Researcher: How can a nanobody grip a site that mixes greasy side chains, charges and bare backbone? The target is an N-acetyltransferase domain-containing protein from Actinomycetes.

Target sequence: MAADVTGREEPALHGGRRGREARRVLRGGAGGGTLIGTATLWGIDTHNRSAHIGIELLPSARGKGYGTDVVGTLCHYGFVVRSLQRLQIETLADNAAMLGSAERNGFVREGVLRSSAWVLGEFLDEVLLGLLVKDWKPDA

Starting nanobody: QVQLQESGGGLVQAGGSLRLSCVASGRSISGNFNVWFRQAPGKERKFVAAILRSLEFEAESVKGRFTISRDNAKNTVHLQMNSLKPEDTAVYYCHSTDSSGSKSYWGKGTQVTVSS

Modeller: The site spans a helix, a strand and a glycine-rich loop. Every structure and binding effect here is computed, not measured. Numbering runs sequentially along each chain, with no antibody scheme. Each mutant is compared with the reference, the best nanobody so far.

Researcher: Would F33W with S100K disrupt binding?

Modeller: Yes, severely, the prediction says. In CDR1, tryptophan meets the same target helix residues as phenylalanine: T73, H76, Y77 and V81. In CDR3, serine grazes target P138 and D139, and lysine grazes W136 and P138. Such similar contacts don't explain the drop.

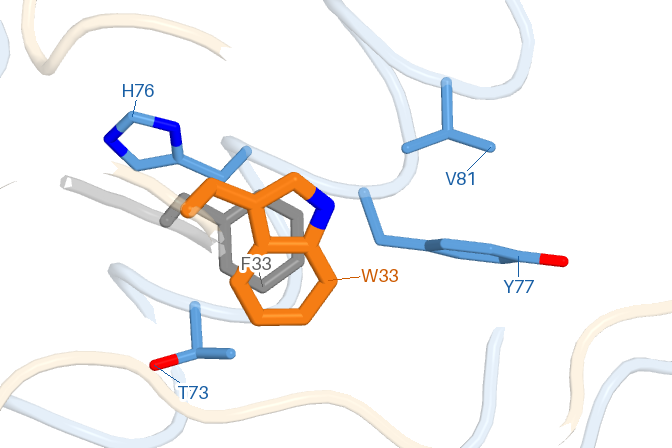
F33W beside target T73, H76, Y77 and V81, with the old side chain gray, the new orange and target residues blue. Throughout, dashed lines are the polar contacts of just the one model drawn; the description keeps to bonds found in a majority of the models.

Researcher: Do F33Y and L52F improve, impair or maintain binding?

Modeller: They likely impair it. Tyrosine keeps target T73 and H76 but loses Y77 and V81, perhaps because its hydroxyl suits that greasy patch poorly. In CDR2, leucine rests against T73, whereas phenylalanine only brushes it and D69. Either could be responsible.

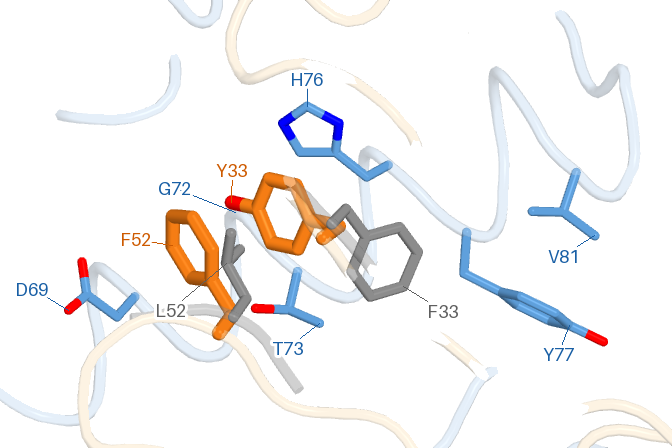
F33Y and L52F with target D69, T73, H76, Y77 and V81.

Researcher: With G101P, would the nanobody hold on more firmly?

Modeller: No, far less firmly in the model. This CDR3 glycine lightly touches target V80, W136 and P138, while proline makes no stable contact. Its ring may force an unsuitable bend on the loop.

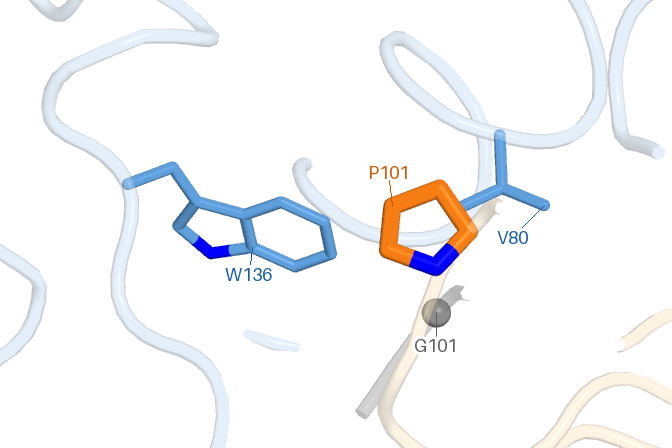
G101P near target V80 and W136, with the old binder laid onto the new pose.

Researcher: Would E58L with T97D disrupt the complex?

Modeller: Yes, predicted binding collapses, and no reliable pose emerges. In the reference, CDR2's E58 pairs backbones with target V25 and forms a salt bridge with R27, which leucine cannot do. CDR3's T97 lies against target V80, an unpromising neighbour for a charge. Both replacements are suspects.

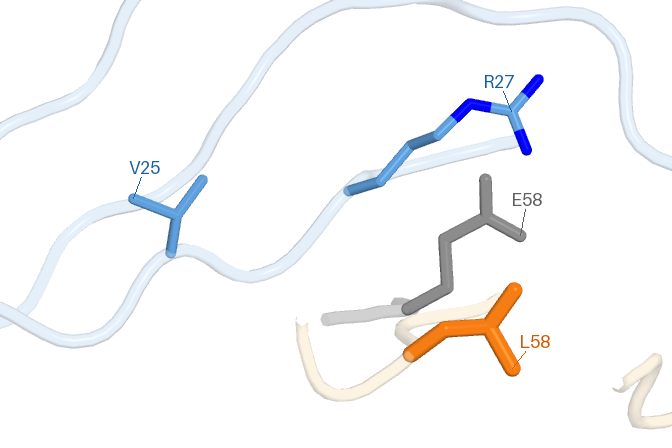
E58L with target V25 and R27.

Researcher: What is the estimate for S54R with L55K?

Modeller: Binding is likely much impaired, and the placement becomes uncertain. In CDR2, S54 skims target R27, G28 and G29, while L55 lies against Y66, D69 and V70. Arginine might be repelled by R27, and lysine might bring charge into a partly nonpolar seat.

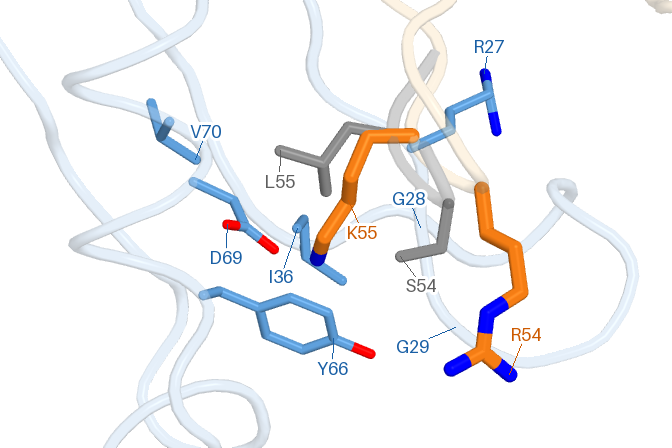
S54R and L55K laid onto the earlier design's pose, near target R27, G28, G29, Y66, D69 and V70.

Researcher: Would G101A with S104Q give a firmer hold?

Modeller: Yes, a firmer one is predicted, and this mutant becomes the reference. Alanine settles against target W136, which glycine only brushes. Farther along CDR3, glutamine skims target V80 just as serine does. A methyl plausibly adds packing without proline's constraint, though the pair isn't separated.

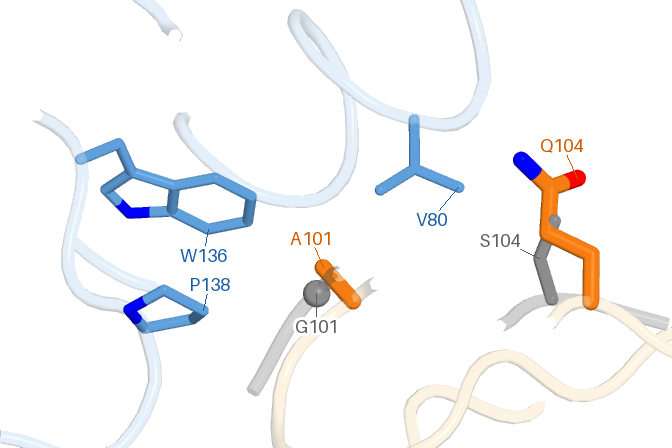
G101A and S104Q with target V80, W136 and P138.

Researcher: Would R53M with S99I disrupt binding?

Modeller: Yes, heavily, leaving the model without a trustworthy pose. Methionine cannot reproduce the salt bridge from CDR2's R53 to target D69. Isoleucine adds greasy bulk where CDR3's S99 just reaches target P138 and D139. Either could matter.

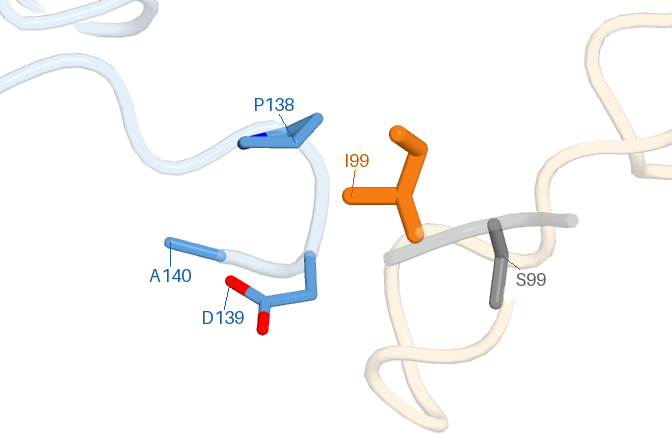
S99I near target P138, D139 and A140.

Researcher: Do L55K and H95A help, hurt or change little?

Modeller: They likely hurt greatly, with no dependable pose. L55 sits against target D69 and V70, while H95, at the base of CDR3, only grazes V80. Lysine at 55 again accompanies a loss despite the nearby acid, hinting that nonpolar packing matters more there.

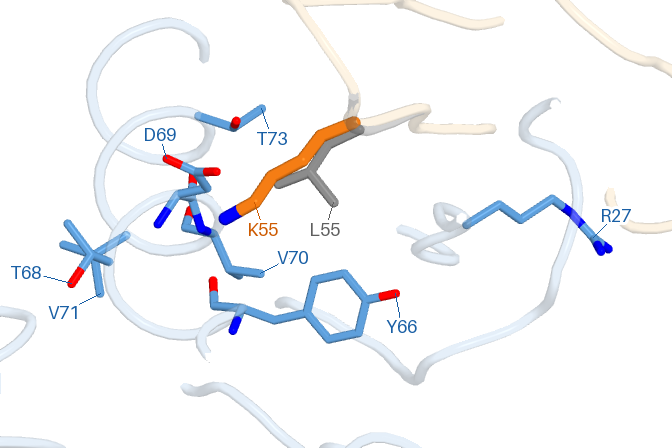
L55K laid onto the earlier design's pose, near target Y66, D69, V70 and T73.

Researcher: Would L55W with F57V tighten the grip?

Modeller: No, the predicted grip is far weaker and the pose unresolved. Tryptophan may be too large for leucine's place by target D69 and V70. Valine may be too short to replace CDR2's F57, which spans target R24 and L26 on the strand and T73 on the helix.

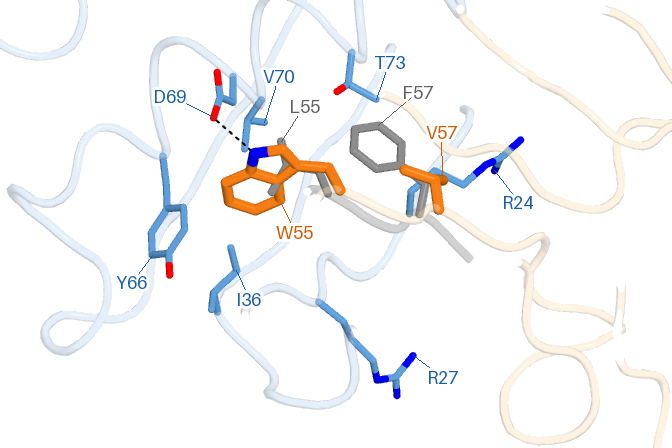
L55W and F57V with target R24, D69, V70 and T73.

Researcher: Would S99Y alone disrupt binding?

Modeller: Yes, the modelled loss is large. Tyrosine presses on target H76 and P138, where serine only skims P138 and D139. But nanobody A101 leaves target W136, and framework E60 loses its salt bridge to target R23. The ring seems to gain contacts by unsettling the wider interface.

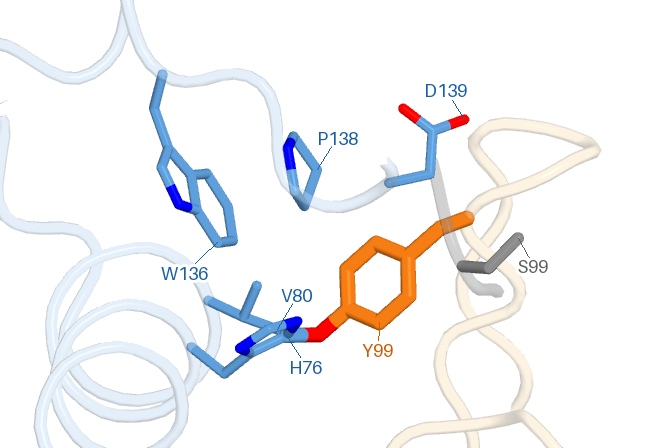
S99Y with target H76, V80, W136, P138 and D139.

Researcher: How does T97D fare by itself?

Modeller: It likely impairs binding sharply, and no credible pose remains. Threonine offers a methyl to target V80, whereas aspartate would probably bury an unpaired charge. This replacement could account for the earlier E58L and T97D result, so E58L's own effect stays unknown.

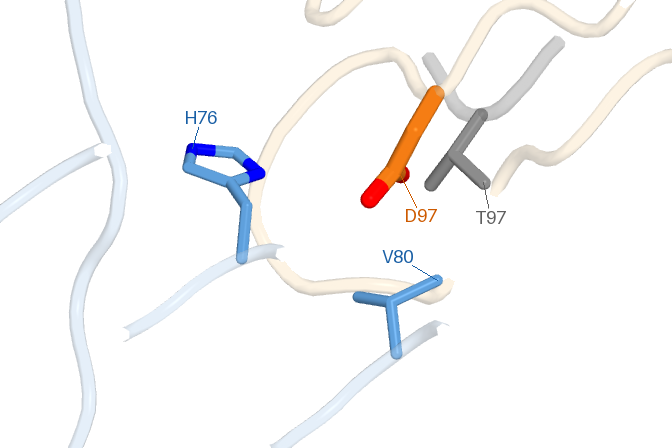
T97D beside target H76 and V80.

Researcher: With F33N and S99Q, is the hold firmer?

Modeller: No, it is expected to be much looser, with no settled pose. Small, polar asparagine is unlikely to cover target H76, Y77 and V81 as F33 does. Glutamine also lengthens position 99 near target P138 and D139, so the cause is ambiguous.

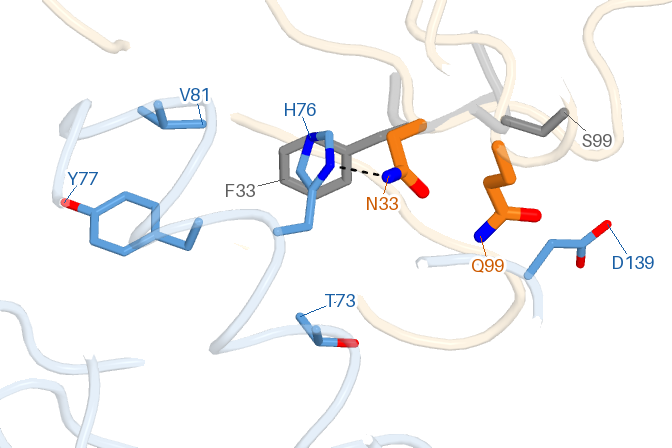
F33N and S99Q with target T73, H76, Y77, V81 and D139.

Researcher: Would L55R with E56Y disrupt the interaction?

Modeller: Yes, drastically in the prediction, which finds no convincing pose. Arginine puts charge where leucine meets target D69 and V70. CDR2's E56 pairs backbones with target R27, lies against G32 and hydrogen-bonds to the G33 backbone. A rigid tyrosine ring may fit that loop poorly.

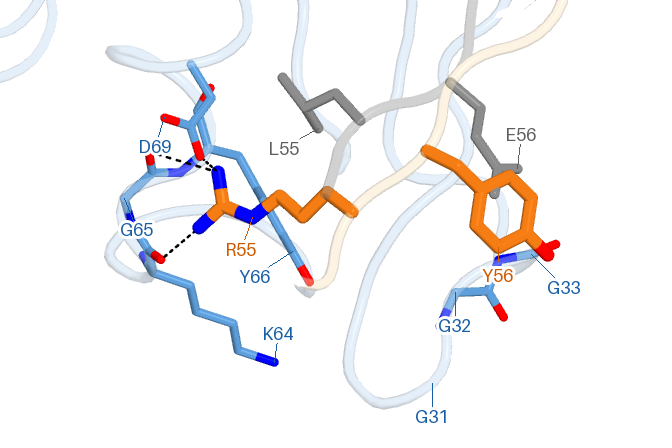
L55R and E56Y near target G31, G32, G33, Y66 and D69.

Researcher: Do F33I and L52M improve, impair or maintain binding?

Modeller: They likely impair it badly. Isoleucine touches target T73 and H76 but gives up Y77 and V81, and methionine keeps T73 but drops H76. Nanobody F47 also loses Y77, while E56 trades its G33 bond for contact with R27. Being greasy seems insufficient without the right shape.

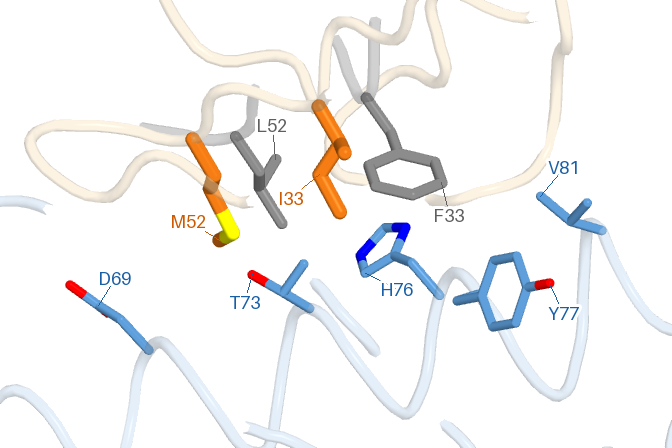
F33I and L52M with target D69, T73, H76, Y77 and V81.

Researcher: Would F33E with S99E hold the target more firmly?

Modeller: No, far less firmly by prediction, and the pose is unreliable. One acid replaces the ring lying on target H76, Y77 and V81, and the other lands near target D139. Charge burial and repulsion are both plausible.

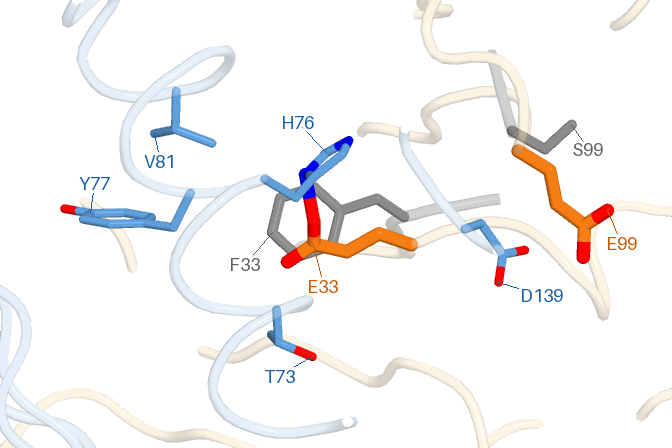
F33E and S99E with target T73, H76, Y77, V81 and D139.

Researcher: Would L55I with E56R disrupt binding?

Modeller: No, they enhance predicted binding, and both enter the reference. Isoleucine keeps target D69 and V70 and adds T73. Arginine retains the R27 backbone pairing and G32 contact, and bonds to the backbone of G31 and G32 instead of G33. Its long, flexible hydrogen-bond donor probably suits exposed carbonyls. Nanobody E60 loses its bridge to target R23, and neither replacement can take sole credit.

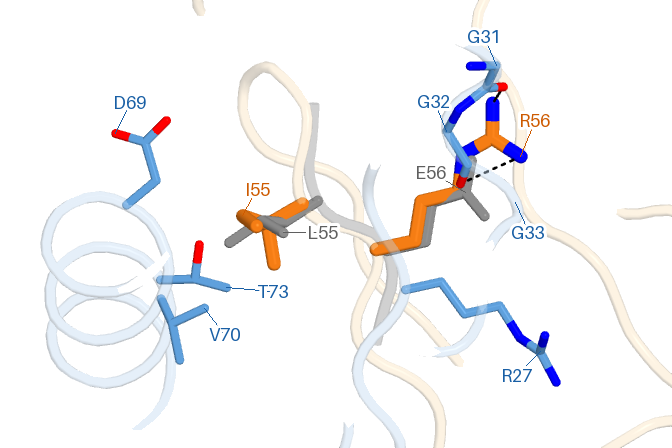
L55I and E56R with target R27, G31, G32, G33, D69, V70 and T73.

Researcher: What is the estimate for F57L?

Modeller: It likely improves binding, and is kept. Leucine gives up target R24 but retains phenylalanine's contacts with L26, T73, L74 and Y77. Nanobody S54 and R56 gain hydrogen bonds to the target's G29 backbone, and I55 reaches Y66. Leucine, slimmer than phenylalanine yet longer than valine, may let CDR2 settle closer.

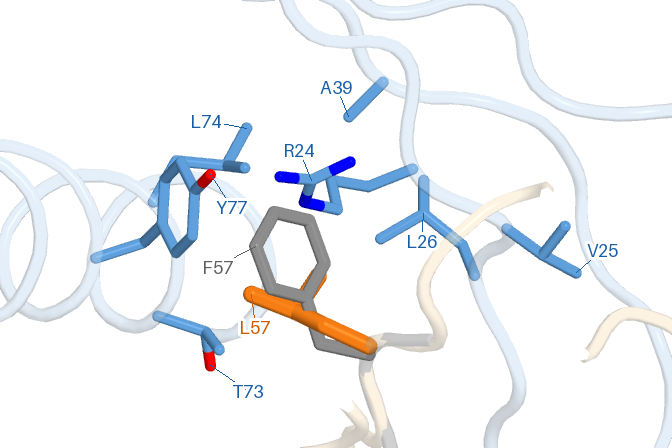
F57L with target R24, L26, T73, L74 and Y77.

Researcher: Which design is best overall?

Modeller: The one carrying L55I, E56R, F57L, G101A and S104Q. It is predicted to bind far better than the start, with a confidently modelled interface that includes E60's bridge to target R23.

Its sequence: QVQLQESGGGLVQAGGSLRLSCVASGRSISGNFNVWFRQAPGKERKFVAAILRSIRLEAESVKGRFTISRDNAKNTVHLQMNSLKPEDTAVYYCHSTDSSASKQYWGKGTQVTVSS

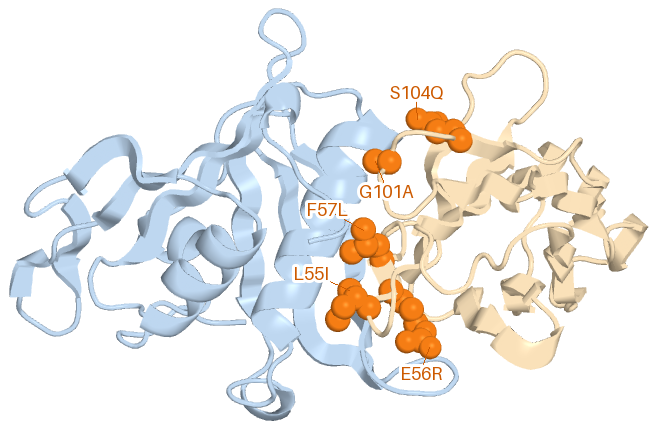
The whole final complex, with the target pale blue, the nanobody pale orange and changed side chains as orange spheres.

Researcher: So what does this target want from a binder?

Modeller: The predictions favor well-fitted nonpolar side chains along its helix: nanobody F33, F37 and F47 around target Y77 and V81, L52 on T73 and H76, isoleucine at 55 by V70, and leucine at 57 between helix and strand. CDR2 pairs backbones with the strand through positions 56 and 58, and arginine at 56 bonds to the glycine-rich loop. The favored design also keeps salt bridges from R53, E58 and E60 to target D69, R27 and R23. In CDR3, small residues fare best: threonine at 97, serine at 99 and alanine at 101.

The clearest things to avoid are aspartate at 97, tyrosine at 99 and proline at 101. Replacing F33, or putting charge or a large ring at 55, also looks unfavorable, though that evidence comes only from paired replacements.